Engineer: A tryptophan sits on a loop at this binding site, beside a largely helical surface. The target is a bacterial DUF4406 domain-containing protein, and the binder is a nanobody.

Target sequence: MRLYLAGPMTGYPDYNYPAFFAAADALRHAGYTILNPADIGLHPTWTWADYMRVGLDTLTTHAEAVAVLPGWEASRGARLEVRLARRLGLRVHTVFTWHALTPLFIPRRFTWSASAASVARILDSQ

Starting nanobody: QVQLVETGGGLVQPGGSLRLSCTASGFDFSIKLMTWYRQAPGKQRELVAVIGSSGRFTNYTDSVRGRFTISRDNTKNMVYLQMNSLKPEDTAVYYCNVARSDSWGQGTQVTVSS

Here is the predicted structure of the unmutated complex.
């Protein structure tokens, strides 16, 4: 399941990248695929609109849902992303809530169904 | 592990054209922003062009805008750089990369000389 991260960058220490990377790491470890705007990096000649165009392209093309970071409500860019996501019918929750919802959206990788597929392959060795 | 292989460089006269290719593996290419960088002798590696995951967003450093075109084929995990109206100052080793990767390919040499 692909989650787009939305949160504040401007006015935060290190553009809040540490918070974005920490959230991405936690949710990836839970099994989500994370679309992280901090992966874009800094481009000194880019405008706010350039960053938003890249983010909105990723959101509208690939995101299945949105995870919000603390402070997103005060961020012009994050508010726009959340508003668009809701209009597209995408779920929007905090990073904490997505982690708590993991059993509902992420199949367990080492379940009996993976084992059953392995056993079926052995039994069906023709 | 991220792997990037650049090809298509060569020696060309000023005003000429080259098309660079980059083959990418070891990550989900179709959802990643891709970049071209270049490094001239004695200079730091500089950004040349950026392309968003869908191919719709592109951006260029000012010195190449209007002359270079970045594109991608997500079915082949490839990114391209079409370089037209080449100038001696475009001489460099060209590298592709995926955002925030520490992995670099060997690059491809572009030399623009009479």
């Amino acid at each position: 399941m692909r989650l787009y991260l939305a949160g504040p960058m401007t006015g935060y220490p290190d553009y809040n990248y540490p918070a974005f990377f920490a959230a991405a790491d936690a949710l990836r470890h839970a099994g989500y695929t994370i679309l992280n705007p901090a992966d874009i990096g800094l481009h000194p000649t880019w405008t706010w609109a350039d960053y938003m165009r890249v983010g909105l392209d990723t959101l509208t093309t690939h995101a299945e849902a949105v995870a919000v970071l603390p402070g997103w409500e005060a961020s012009r860019g994050a508010r726009l992303e959340v508003r668009l996501a809701r209009r597209l019918g995408l779920r929007v929750h905090t990073v904490f809530t997505w982690h708590a919802l993991t059993p509902l959206f992420i199949p367990r990788r080492f379940t009996w169904s993976a084992s059953a597929a392995s056993v079926a392959r052995i039994l069906d060795s023709q | 592990q991220v792997q990037l292989v650049e090809t298509g460089g060569g020696l060309v006269q000023p005003g000429g054209s080259l098309r660079l290719s980059c083959t990418a593996s070891g990550f989900d290419f179709s959802i990643k922003l891709m970049t071209w960088y270049r490094q001239a002798p004695g200079k730091q590696r500089e950004l040349v062009a950026v392309i968003g995951s869908s191919g719709r967003f592109t951006n260029y450093t000012d010195s190449v805008r209007g002359r270079f075109t970045i594109s991608r084929d997500n079915t082949k995990n490839m990114v391209y750089l079409q370089m037209n109206s080449l100038k001696p100052e475009d001489t460099a080793v060209y590298y592709c990369n995926v955002a925030r990767s520490d992995s670099w390919g060997q690059g491809t040499q572009v030399t623009v000389s009479s």

Analyst: Every structure and binding outcome here is a computed prediction, with no assay behind it. Numbering runs sequentially along each chain rather than by an antibody scheme. That tryptophan is the target's Trp46, and all mutations are in the binder.

Engineer: The first candidate changes Ile31 to Gly in CDR1, Phe57 to Tyr in CDR2, and Ala99 to Gly and Arg100 to Ser in CDR3. Does that raise, lower or preserve binding?

Analyst: It lowers predicted binding sharply, leaving no reliable pose. Ile31 originally rests against the target's Leu35 and His62, Phe57 against Trp46, Ala99 against Asp39, and Arg100 against Phe21 and Asp39. Shrinking three side chains may remove too much contact, but no single mutation can be blamed.

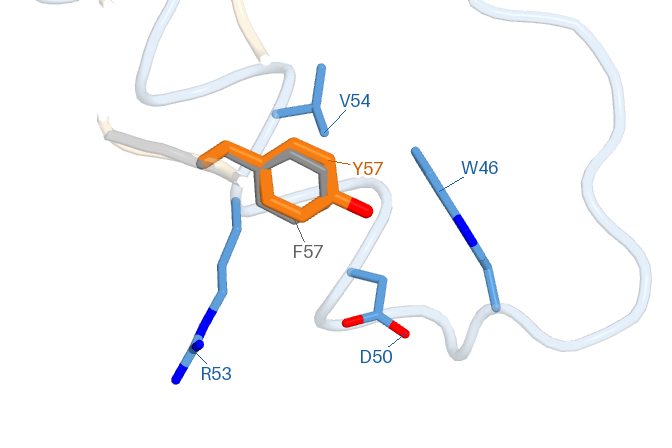
Phe57 to Tyr, overlaid on the earlier pose near target Trp46, Asp50, Arg53 and Val54, with the old side chain gray, the new orange and the target blue. Only one of the repeated predictions is pictured each time, with dashes for its possible hydrogen bonds; a bond that most other predictions lack is treated as absent in the text.

Engineer: Is binding lower or higher after Leu33 to Trp in CDR1?

Analyst: Much lower, in the prediction. Leu33 touches the target's Val54, whereas the tryptophan version finds no convincing placement. Its double ring may be too bulky here.

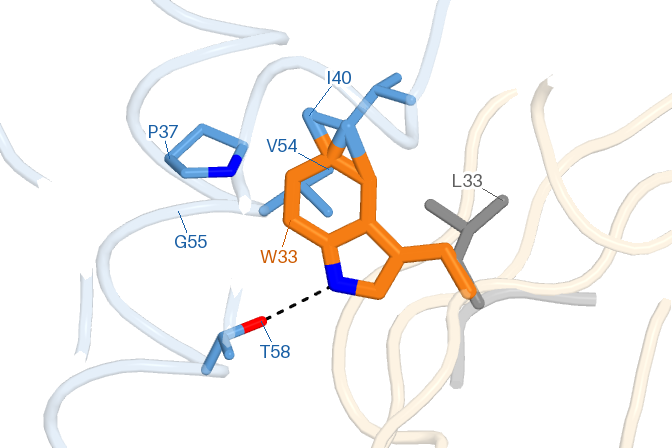
Leu33 to Trp, with target Ile40, Val54 and Thr58.

Engineer: With Phe57 to Ile, is binding tightened or loosened?

Analyst: Seemingly neither, as modelled. Isoleucine keeps the target's Arg53 and Val54, trading Trp46 and Asp50 for Asp57. A nonaromatic hydrophobe apparently serves about as well, but Phe57 stays.

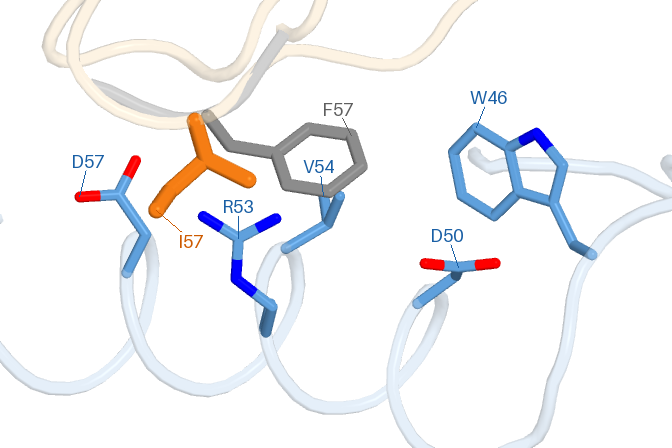
Phe57 to Ile, with target Trp46, Arg53, Val54 and Asp57.

Engineer: What does Ser53 to Thr in CDR2 do to binding?

Analyst: It raises predicted binding. The hydrogen bond moves from the target's His62 to Thr58, while binder Leu33 gains contact with Ile40 and the Ser54 backbone bonds to Asp57. The added methyl may settle the loop differently. This becomes the parent sequence.

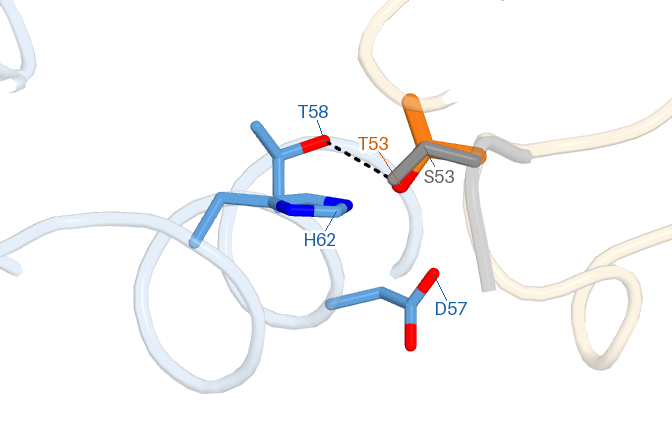
Ser53 to Thr, with target Asp57, Thr58 and His62.

Engineer: Is binding lower or higher after Ser30 to Glu in CDR1?

Analyst: Higher, as computed. Glutamate keeps the backbone hydrogen bond to the target's His62, adds packing there, and forms a salt bridge with Arg2. Binder Asp28 also pairs with Arg2, so negative charge appears to suit this spot. Glu30 carries forward.

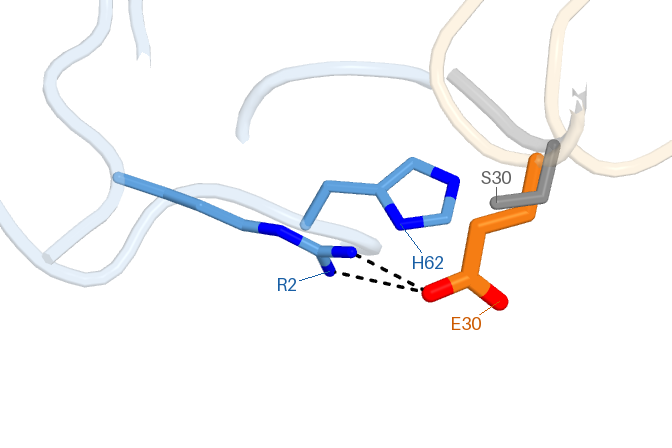
Ser30 to Glu, with target Arg2 and His62.

Engineer: With Leu33 to Phe, Val50 to Thr in CDR2, Ala99 to Glu and Arg100 to Ile, is binding tightened or loosened?

Analyst: Tightened, by the look of the prediction. Phe33 adds the target's Asp39 to its contacts with Ile40 and Val54. Thr50 keeps Trp46 and adds Ile40, and Ile100 keeps Phe21 but leaves Asp39. Broader packing may outweigh two drawbacks: Glu99 sits near the like-charged Asp39, and binder Lys32 loses its salt bridge there. All four enter the parent sequence and share the credit.

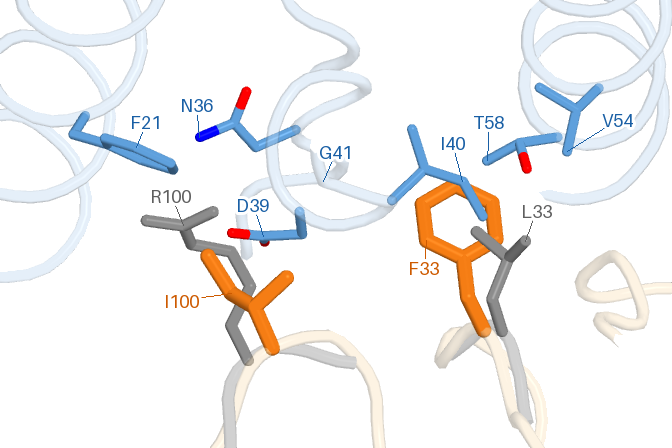
Leu33 to Phe and Arg100 to Ile, with target Phe21, Asp39, Ile40 and Val54.

Engineer: Does Glu99 to His raise, lower or preserve binding?

Analyst: It lowers predicted binding. Histidine still touches the target's Asp39 and removes the charge conflict, but binder Ile100 loses Phe21, which may matter more. Glu99 stays.

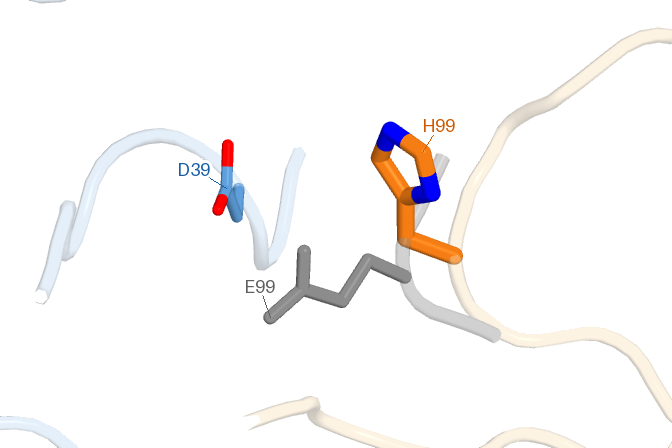
Glu99 to His, with target Asp39.

Engineer: Is binding lower or higher after Arg56 to Met in CDR2, together with Glu99 to Lys?

Analyst: Lower, the prediction says. Arg56 only grazes the target's Asp57 and Thr61, and methionine just brushes Asp57. Lys99 makes no salt bridge, merely skimming Asp39 and Ile40. Ile100 again loses Phe21, a possible cause, though the two mutations cannot be separated.

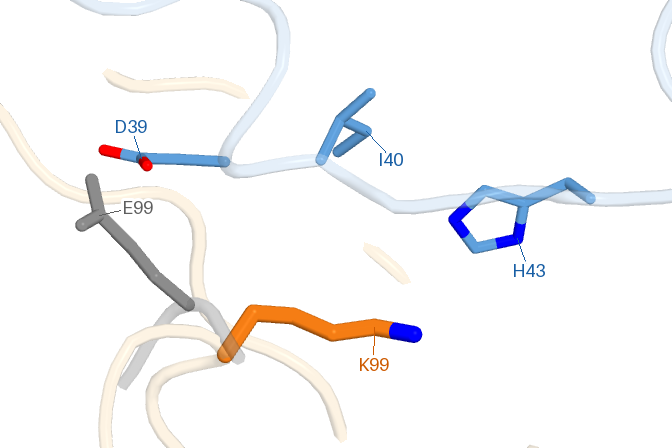
Glu99 to Lys, with target Asp39, Ile40 and His43.

Engineer: With Gly55 to Asp in CDR2, is binding tightened or loosened?

Analyst: Greatly loosened, as modelled, with no dependable pose. Glycine hardly meets the target's Asp57, so lost contact explains little. The loop may need a backbone shape that glycine adopts most easily.

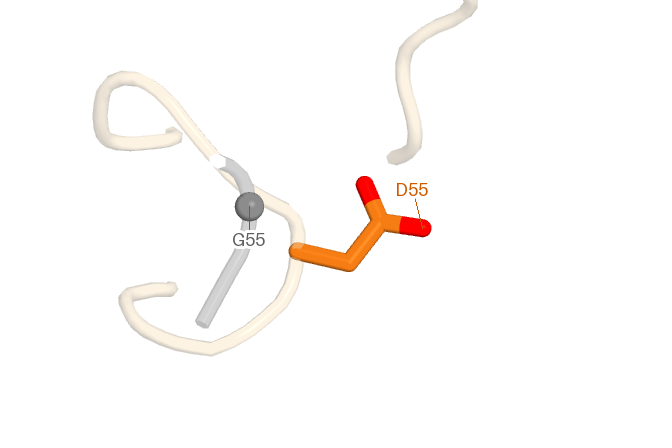
Gly55 to Asp, with no target residue close enough to draw.

Engineer: What do Phe33 to Tyr and Glu99 to Pro do to binding?

Analyst: They raise predicted binding. Tyrosine keeps the ring's contacts with the target's Asp39, Ile40 and Val54. Proline packs against Ile40, ends the charge conflict with Asp39 and may stiffen CDR3. Neither is isolated, and both join the parent sequence.

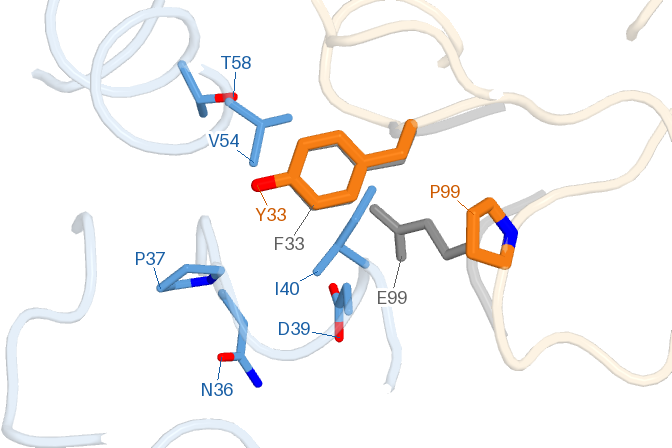
Phe33 to Tyr and Glu99 to Pro, with target Asp39, Ile40 and Val54.

Engineer: Is binding lower or higher after Asp28 to Gly, Glu30 to Leu, Ile31 to Arg and Thr50 to Asn?

Analyst: Far lower in the prediction, and the pose becomes uncertain. Both acids pairing with the target's Arg2 disappear, a positive charge replaces the hydrophobe against Leu35, and a contact with Trp46 is altered. Any of these could contribute.

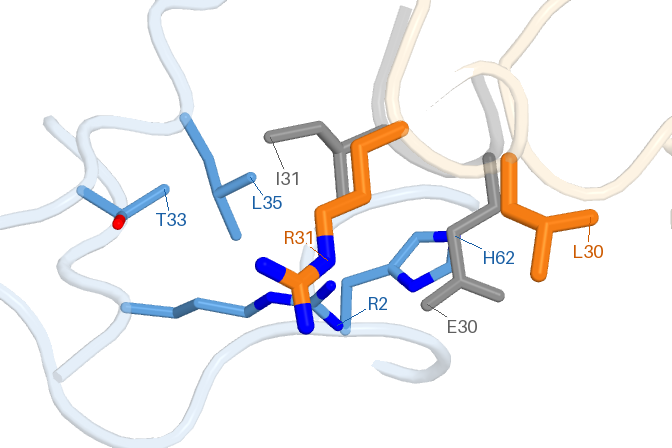
Ile31 to Arg and Glu30 to Leu, overlaid on the earlier pose near target Arg2, Leu35 and His62.

Engineer: With Gly55 to Leu, is binding tightened or loosened?

Analyst: Greatly loosened, going by the prediction. Leucine makes no consistent target contact, and binder Ser54 loses Thr61, although Lys32 and Thr53 gain contacts. Charged and hydrophobic replacements both fare badly, which suggests the loop needs glycine itself.

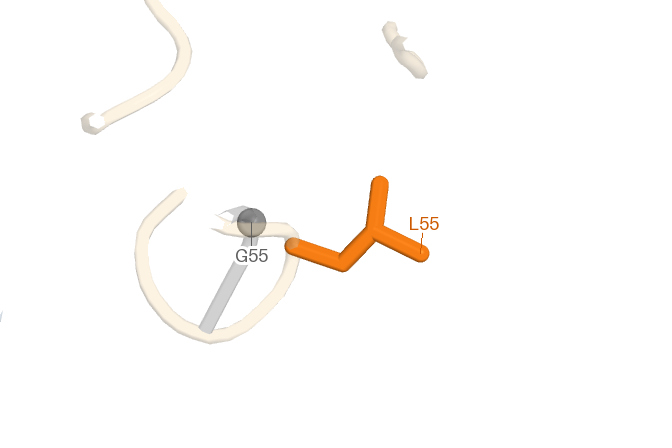
Gly55 to Leu, with no target residue close enough to draw.

Engineer: Do Ile31 to Leu, Ser54 to Ile, Pro99 to Leu and Ile100 to Thr raise, lower or preserve binding?

Analyst: They lower predicted binding steeply, and no trustworthy pose emerges. Isoleucine lacks the hydroxyl with which Ser54 bonds to the target's Asp57, while the other mutations change the side chains against Leu35, Ile40 and Phe21. Their separate costs are unknown.

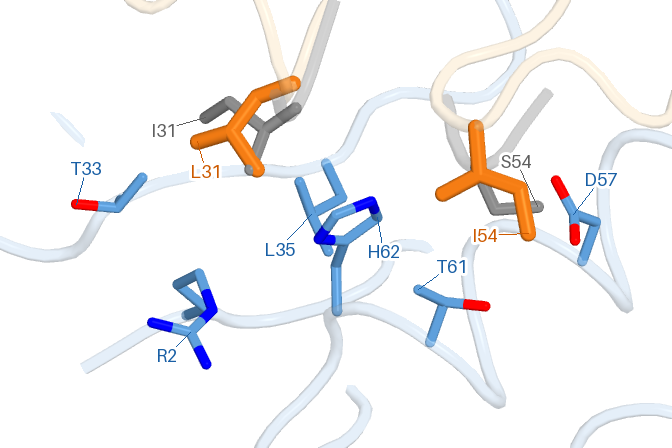
Ile31 to Leu and Ser54 to Ile, with target Leu35, Asp57, Thr61 and His62.

Engineer: Is binding lower or higher after Ser54 to Glu alone?

Analyst: Much lower, as computed. Glutamate gains a hydrogen bond to the target's His62 but loses both to Asp57. Binder Thr53 leaves Thr58 and Thr50 leaves Trp46, despite new contacts elsewhere. A longer, acidic side chain beside Asp57 probably displaces the loop.

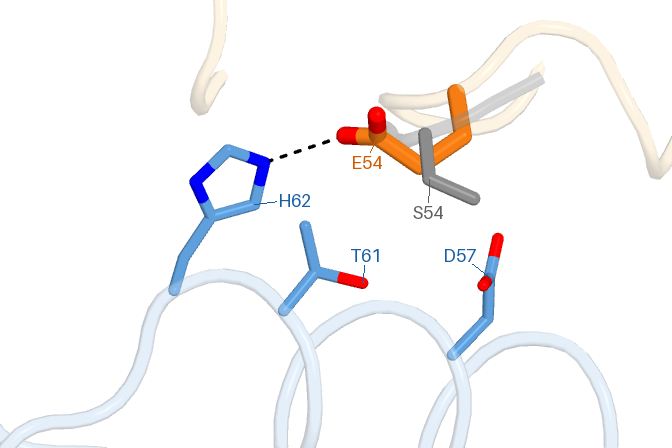
Ser54 to Glu, with target Asp57, Thr61 and His62.

Engineer: With Glu30 to Ser, Tyr33 to Leu, Thr50 to Val and Thr53 to Ser, is binding tightened or loosened?

Analyst: Markedly loosened, by the look of the model, with no settled pose. These restore starting residues, removing Glu30's bridge to the target's Arg2, the ring against Ile40, and the threonine bonded to Thr58. That fits the earlier gains without apportioning the loss.

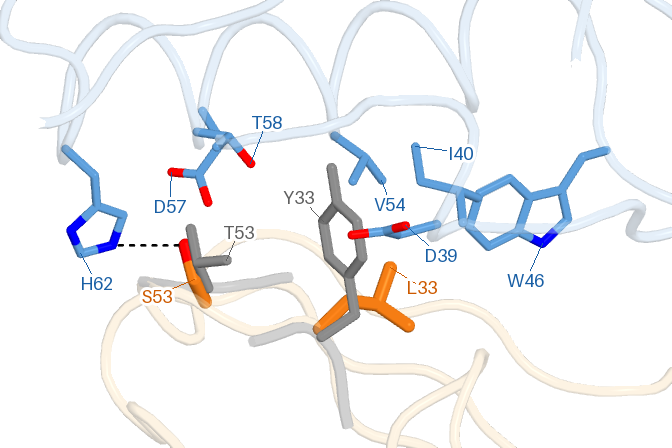
Tyr33 to Leu and Thr53 to Ser, with target Ile40, Val54, Thr58 and His62.

Engineer: What does Pro99 to Arg do to binding?

Analyst: It lowers predicted binding. Arginine trades packing on the target's Ile40 for a hydrogen bond to its backbone, and binder Lys32 regains its bridge to Asp39. Those polar gains apparently do not replace proline's compact fit.

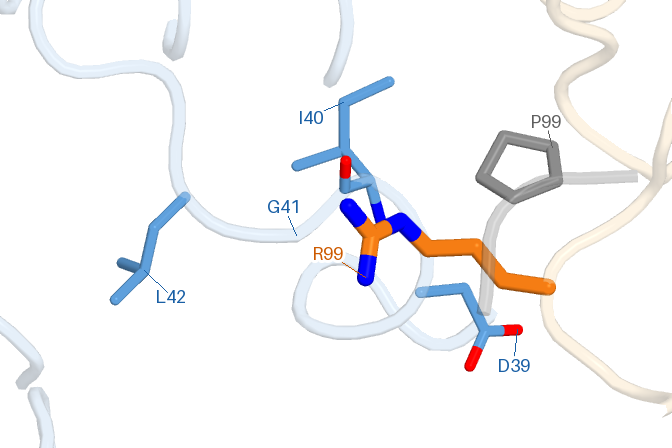
Pro99 to Arg, with target Asp39, Ile40 and Gly41.

Engineer: Which design comes out best?

Analyst: The parent sequence carrying Glu30, Tyr33, Thr50, Thr53, Pro99 and Ile100. It is predicted to bind far better than the start, with a confidently modelled interface.

Final nanobody: QVQLVETGGGLVQPGGSLRLSCTASGFDFEIKYMTWYRQAPGKQRELVATIGTSGRFTNYTDSVRGRFTISRDNTKNMVYLQMNSLKPEDTAVYYCNVPISDSWGQGTQVTVSS

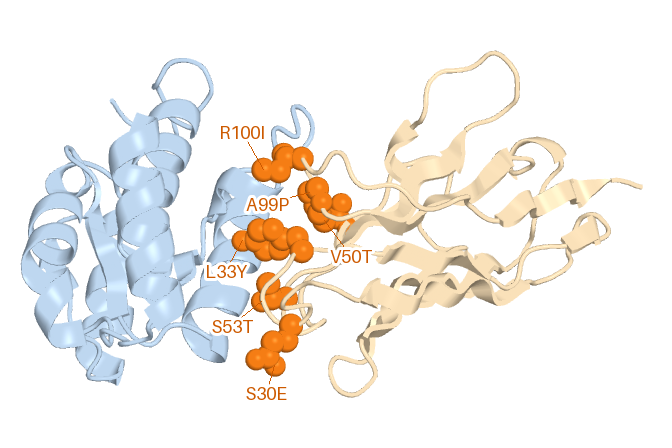
The final complex, with the target pale blue, the binder pale orange and side chains that differ from the start as orange spheres.

Engineer: What does this target want from a binder?

Analyst: In CDR1, the predictions favor acids at 28 and 30 facing the target's Arg2, Ile31 against Leu35 and His62, and a single aromatic ring at 33 over Ile40 and Val54. In CDR2, they favor small hydroxyl side chains at 53 and 54, bonding to the target's Thr58 and Asp57, and a hydrophobe at 57, with binder Thr50, Phe57 and Asn59 meeting Trp46. In CDR3, they favor Pro99 against the target's Ile40 and Ile100 against Phe21, though both arrive alongside other mutations.

They disfavor tryptophan at 33, glutamate at 54, replacing Gly55, and histidine or arginine at 99, even though the target's acidic Asp39 is close by.